# Shaping a nanobody against a PqqD family protein

A glutamate, charged among leucine neighbours, marked the helical side of this site on a PqqD family protein from *Pajaroellobacter abortibovis*. Beside it lay strand residues, including two tyrosines. The binder was a nanobody, numbered here sequentially along its chain rather than by an antibody scheme. All structures and binding changes below were predicted by computation, not observed in experiments.

Target sequence: MRRNEVPIKIAQDVHARAFDEELIILDLNGGVYYALDPIGARIWEGITRNIPLEEIIEAISIDYDESKERVKEDTLLLIKELEDQKLVIHTPTALSG

Starting nanobody: EVQLVESGGGLVQAGGSLRLSCAASGFTFTILTATWYRQAPGKEREWVAAITNLGRARYADSVKGRFTISRDNSKNTVYLQMNSLKPEDTAVYYCNVLVVFPSGLQGQYWGQGTQVTVSS

Predicted complex (target, then binder):
């Protein structure tokens, strides 16, 4: 697994708009809509702002009074799914730079 | 990517029956709601039937008693059994599914449509 590698980034032609506390994602590549609940929306926002994953997890754990272990497990599962659906990508710093 | 494949359409005489299938594949997910729509030439798309993950079904008044929606979760497939077909049922039928992935991400997908033609 990568150590201190580049952050995860939103894929090209993927757009998101907040609606209340939820997030609606339009993937223009396939014309598919996705939705994230408020916690998922917060993870997405952290990714867009290049916030380190551990900081995203800690903030959610505190704000929702959930164990860090559970938040980490759920966050990693969501990130994996976002990658599988091609909504996010990882870009190693050496390759981009 | 999640793929929907609709099948079972065709030409049938009035009073006949057809069974439409909508098979979803690609990733691990749960279908929360599946909905059939139809669109006849020159008309707006019309809601036909829907079924929830708990198996509760609802129908448009125009098809109640003639159409039955069902699902087979082991195959990620939704069906529309259409009996006592009328020429007015002629349309392209579309499947729409709302799924949830194990991560909690939700996605909404449409099939390409399958033609149903009912002749008198």
């Amino acid at each position: 697994m990568r150590r201190n590698e580049v952050p995860i980034k939103i894929a090209q032609d993927v757009h998101a708009r907040a609606f209340d506390e939820e997030l609606i994602i339009l993937d223009l590549n396939g014309g598919v809509y996705y939705a994230l609940d408020p916690i998922g929306a917060r993870i997405w926002e952290g990714i867009t702002r290049n916030i380190p994953l551990e900081e995203i997890i800690e903030a959610i754990s505190i704000d929702y009074d959930e164990s860090k272990e559970r938040v980490k497990e759920d966050t990693l599962l969501l990130i994996k799914e976002l990658e599988d659906q091609k909504l996010v990508i990882h870009t190693p710093t050496a390759l981009s730079g | 990517e999640v793929q929907l494949v609709e099948s079972g359409g065709g030409l049938v005489q009035a009073g006949g029956s057809l069974r439409l299938s909508c098979a979803a594949s690609g990733f691990t997910f749960t279908i929360l709601t599946a909905t059939w729509y139809r669109q006849a030439p020159g008309k707006e798309r019309e809601w036909v039937a829907a079924i929830t993950n708990l198996g509760r079904a609802r129908y448009a008044d125009s098809v109640k008693g003639r159409f039955t929606i069902s699902r087979d979760n082991s195959k990620n497939t939704v069906y529309l059994q259409m009996n006592s077909l009328k020429p007015e049922d002629t349309a392209v039928y579309y499947c729409n599914v709302l799924v949830v992935f194990p991560s909690g991400l939700q996605g909404q997908y449409w099939g390409q449509g399958t033609q149903v033609t009912v002749s008198s």

The starting design met the target mainly through CDR3. Binder F101, S103 and L105 gathered around that glutamate, target E81, while binder Q106, Q108 and Y109 ran along the target strand from V32 to A35. In CDR1, F27 rested against target D84 and Q85.

## 1. Q106→R

Q106→R was predicted to be advantageous. The CDR3 glutamine had formed a backbone hydrogen bond with target A35. Arginine kept that bond, lay against A35 and added a salt bridge to target E22. Its long, positively charged side chain probably suited this acidic neighbour. The mutation was carried forward.

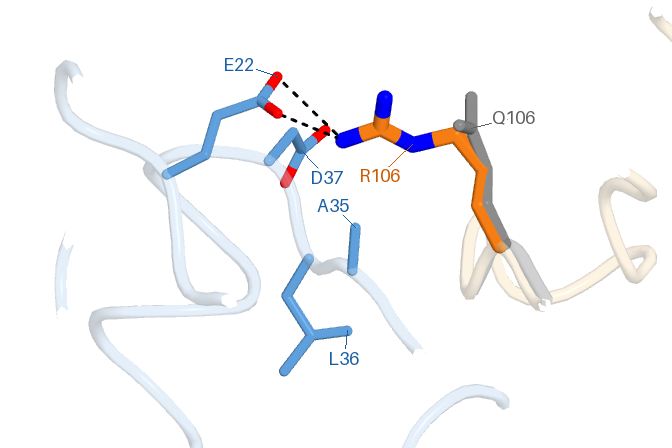
Q106→R beside target E22, A35, L36 and D37, with the old side chain gray, the new one orange and target residues blue. Here and below, any dashes link polar atoms that lie close in one sampled model; only those that persist from model to model count as bonds in the text.

## 2. S103→D

Predicted affinity decreased with S103→D. Serine had nestled against L77, L78 and E81 of the target helix, whereas aspartate made no lasting contact and the nanobody adopted a different pose. A carboxylate was probably unwelcome between leucines and another acid. Serine was retained.

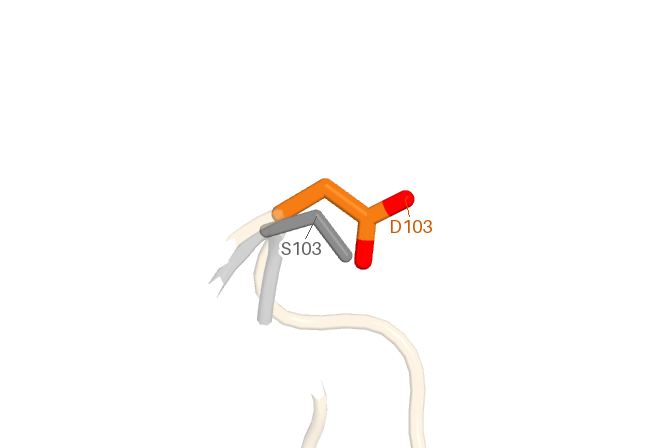
S103→D, with the old binder laid onto the new pose and no target residue near enough to draw.

## 3. T52→D

T52→D, in CDR2, was expected to enhance affinity. Neither residue touched the target consistently, so direct contacts did not explain the gain. Elsewhere, binder S103 exchanged its packing against target E81 for hydrogen bonds, one through the backbone, and binder Y109 settled against target Y34. The effect may therefore have been indirect. This mutant, carrying R106 and D52, became the best design so far.

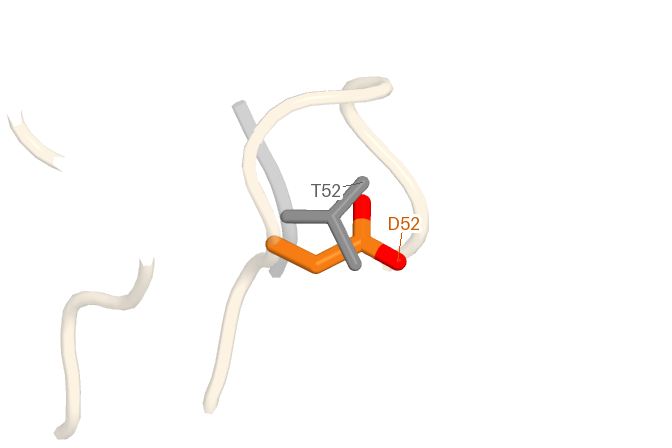
T52→D, with no target residue near enough to draw.

## 4. S103→D in the D52 background

With D52 present, S103→D was predicted to be severely damaging. Serine now hydrogen-bonded to target E81 as well as touching L77 and L78, while the aspartate mutant could not be placed reliably on the target. Replacing a hydroxyl donor with a negative charge plausibly turned attraction to E81 into repulsion. The mutation was discarded.

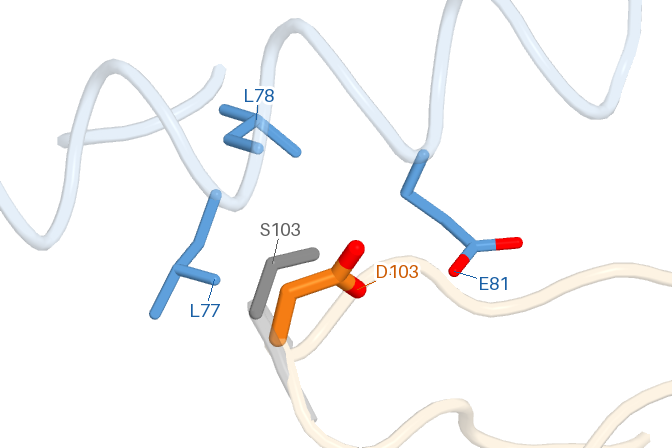
S103→D with target L77, L78 and E81.

## 5. F101→G

Predicted binding was reduced by F101→G. The phenyl ring had covered target E81 and Q85, but glycine only grazed E81. Binder P102 and S103 gained packing against E81, while binder F27 lost its contact with target D84. The rearranged loop apparently could not replace the ring, and F101 stayed.

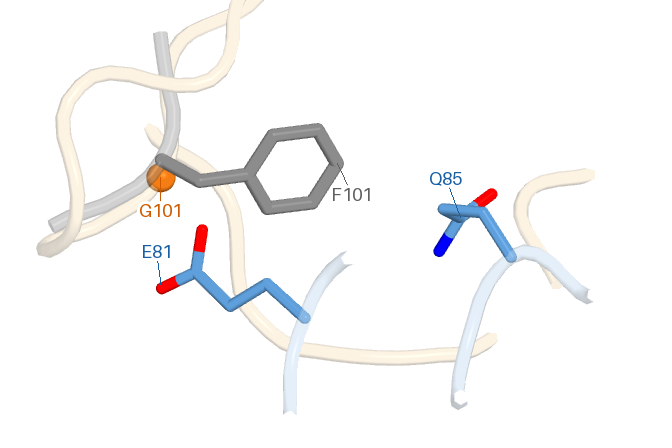
F101→G with target E81 and Q85.

## 6. Y109→V

Y109→V was expected to reduce affinity sharply. In the best design so far, this tyrosine lay against target V32 and Y34 and hydrogen-bonded to Y34 and Q85, linking strand and helix. Valine, shorter and without a hydroxyl, held none of these contacts and was rejected.

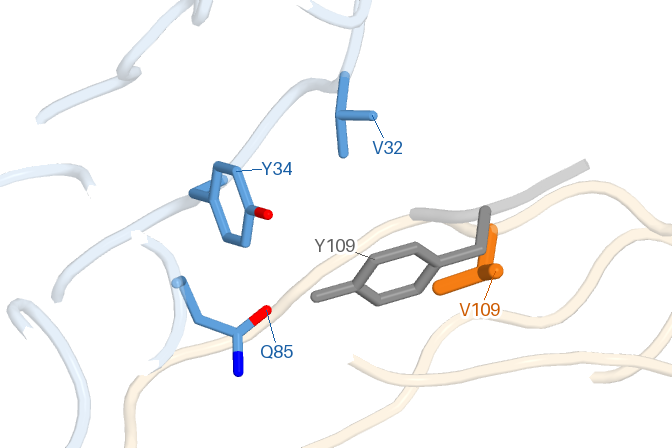
Y109→V with target V32, Y34 and Q85.

## 7. R106→N

A large decrease in predicted affinity followed R106→N. Asparagine preserved the backbone bond and packing with target A35 but lost the salt bridge to E22. Binder S103 also traded its backbone bond to target E81 for packing. Since arginine outperformed both glutamine and asparagine, its charge and reach probably mattered, and it was kept.

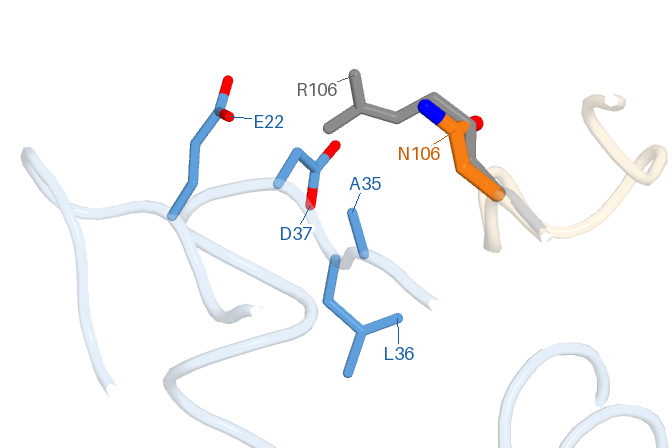
R106→N with target E22, A35, L36 and D37.

## 8. L105→I

L105→I was predicted to be damaging. Leucine occupied a largely hydrophobic hollow lined by target Y34, L36, E81 and L82. Isoleucine touched all of these and L78 too, and binder S103 gained packing against E81, so lost contacts were not the explanation. Branching nearer the backbone may have fitted less comfortably. Leucine remained.

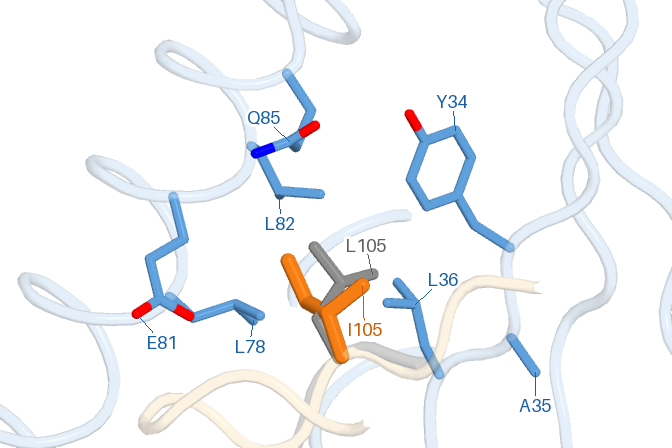
L105→I with target Y34, A35, L36, L78, E81, L82 and Q85.

## 9. F101→L

Predicted binding was greatly reduced with F101→L. Leucine still leaned on target E81 but no longer reached Q85, suggesting that a broad, flat ring served this surface better. The penalty exceeded that for glycine, so size alone could not account for it; glycine may have allowed some compensating loop movement. F101 was retained.

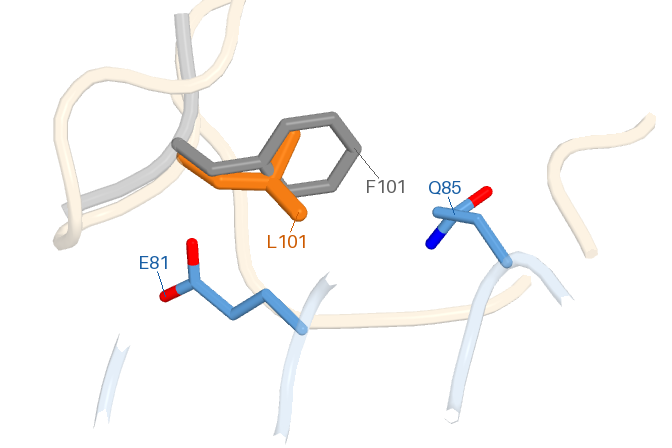
F101→L with target E81 and Q85.

## 10. L105→A

L105→A was expected to reduce affinity substantially. In place of leucine's firm contacts with target Y34, L36, E81 and L82, alanine only brushed A35, L36, L78 and E81. Taken with the isoleucine mutant, this suggested that the hollow needed both bulk and a particular shape. The mutation was dropped.

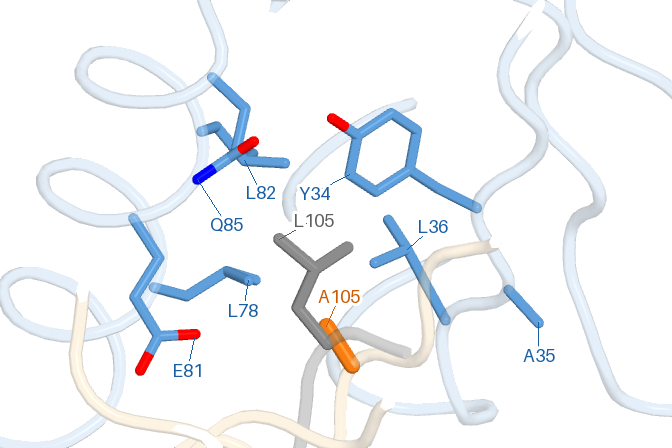
L105→A with target Y34, A35, L36, L78, E81, L82 and Q85.

## 11. G107→P

Predicted affinity fell steeply with G107→P. Glycine had made only slight contact with target Y33 and Y34. Proline pressed against Y34, but the pose shifted, binder Y109 lost its packing and hydrogen bond with Y34, and binder F27 left target D84. The rigid ring probably distorted the segment that followed the target strand. Glycine stayed.

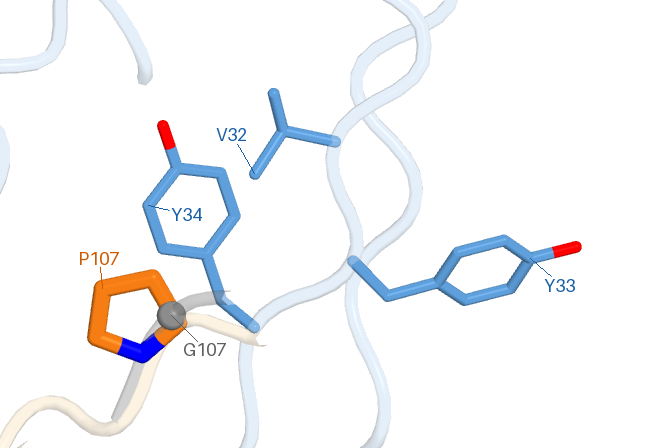
G107→P with target V32, Y33 and Y34.

## 12. Q108→I

Q108→I was predicted to be tolerated, with essentially no change in affinity. Both residues formed the same backbone hydrogen bond with target Y33. Because that bond involved no side-chain atoms, a polar and a hydrophobic residue could apparently serve equally. With nothing gained, Q108 was kept.

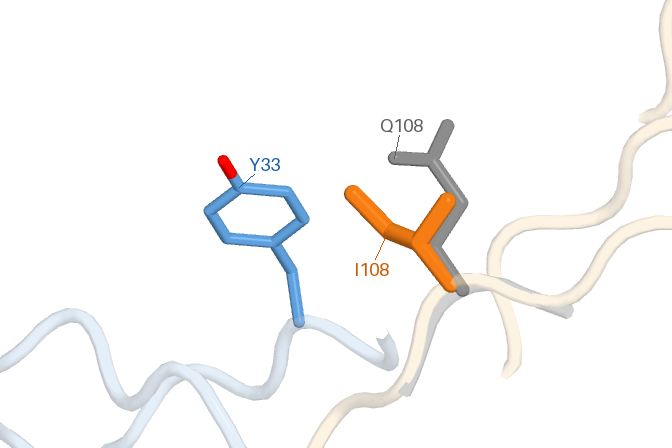
Q108→I with target Y33.

## 13. Y109→A

Y109→A was predicted to be highly damaging. Like valine, alanine lacked the tyrosine's contacts with target V32, Y34 and Q85. Both mutants removed the ring and hydroxyl together, so their separate contributions remained unknown. The tyrosine was retained.

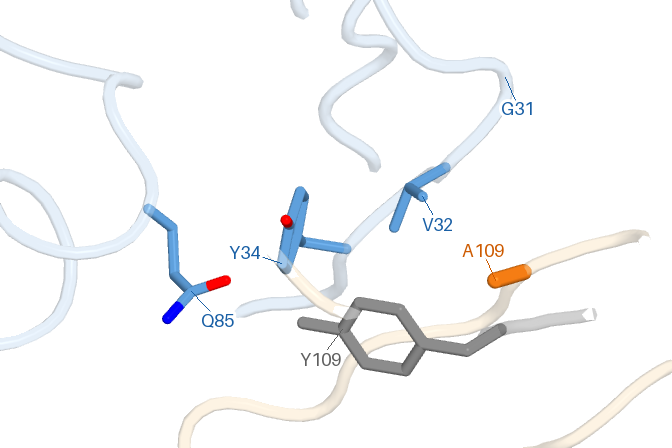
Y109→A with target G31, V32, Y34 and Q85.

## 14. S103→M

Predicted binding was about unchanged by S103→M. Methionine gave up serine's side-chain hydrogen bond to target E81 but kept the backbone bond and stretched across D74, L77, L78 and E81. Binder G104 and L105 gained backbone bonds to E81, and L105 also reached target Q85. These gains may merely have offset the lost hydroxyl, and the mutation was not adopted.

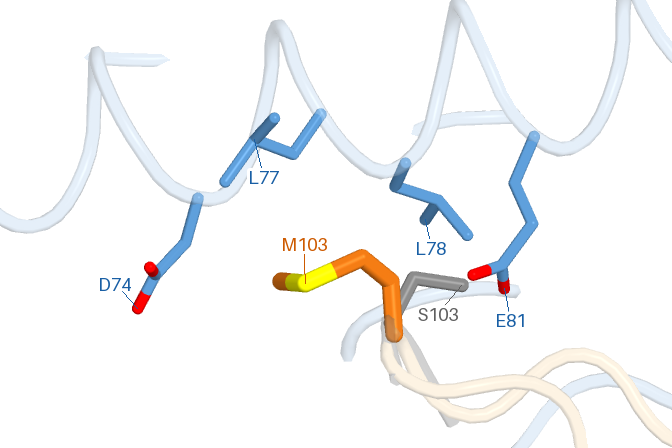
S103→M with target D74, L77, L78 and E81.

## 15. G107→N

G107→N was expected to reduce affinity markedly. Whereas glycine had passed lightly by target Y33 and Y34, the asparagine mutant yielded no trustworthy pose from which to read contacts. Together with proline, it suggested that this position had little room for a side chain or needed glycine's backbone freedom. G107 remained.

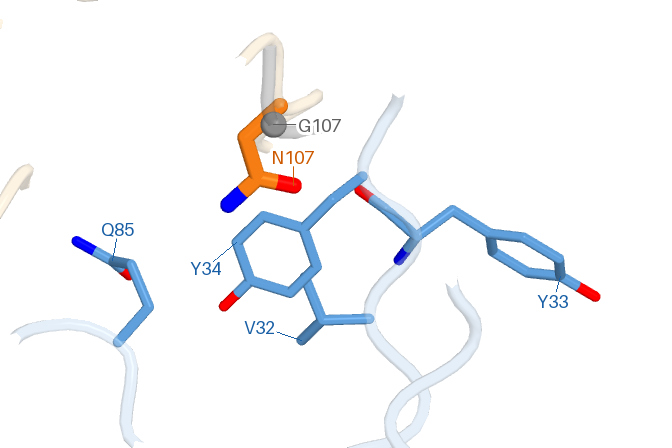
G107→N with target V32, Y33, Y34 and Q85.

## 16. S103→T

Predicted affinity decreased with S103→T. Threonine touched target L77, L78 and E81 but, despite its hydroxyl, formed neither of serine's hydrogen bonds to E81. Binder Y109 also lost its contacts with target Y34 and Q85. Since the larger methionine was tolerated, branching near the backbone was a likelier cause than size. Serine was kept.

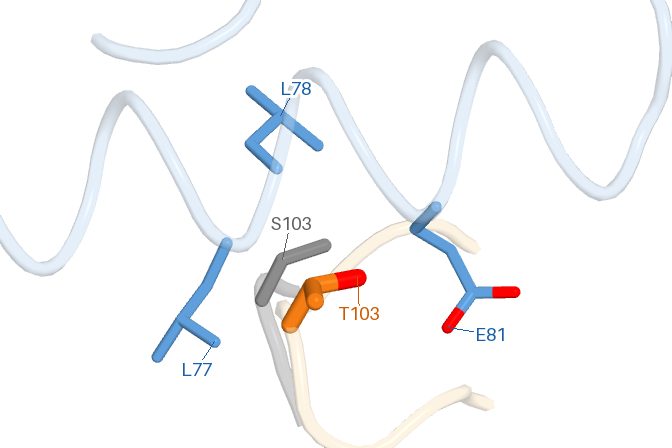
S103→T with target L77, L78 and E81.

## What this target wants from a binder

The best design overall was Q106→R + T52→D. Its predicted binding was much improved over the start, and its interface was modelled with confidence.

Final nanobody: EVQLVESGGGLVQAGGSLRLSCAASGFTFTILTATWYRQAPGKEREWVAAIDNLGRARYADSVKGRFTISRDNSKNTVYLQMNSLKPEDTAVYYCNVLVVFPSGLRGQYWGQGTQVTVSS

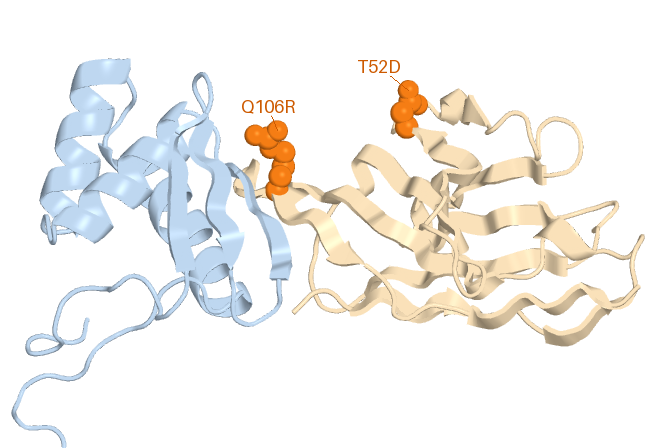
The final complex, with the target pale blue, the binder pale orange and side chains that differ from the start as orange spheres.

The predictions favored a CDR3 that joined the target's strand to its helix. Along the strand, they favored arginine at binder position 106 to pair with target E22, glycine at 107, and tyrosine at 109 to span target V32, Y34 and Q85. Backbone bonds from binder 106 and 108 to target A35 and Y33 accompanied these, and 108 accepted either glutamine or isoleucine.

On the helical side, they favored phenylalanine at binder 101 over target E81 and Q85, leucine at 105 in the hollow between Y34, L36 and L82, and an uncharged, unbranched serine or methionine at 103, hydrogen-bonded to E81. Binder F27 added contacts with target D84 and Q85 but was never varied, and D52 appeared to help indirectly.

The changes to avoid, by these predictions, were an acid or a β-branched residue at binder 103, smaller side chains at 101, 105 or 109, isoleucine at 105, loss of the positive charge at 106, and replacement of G107. Extra contacts alone did not ensure better predicted binding.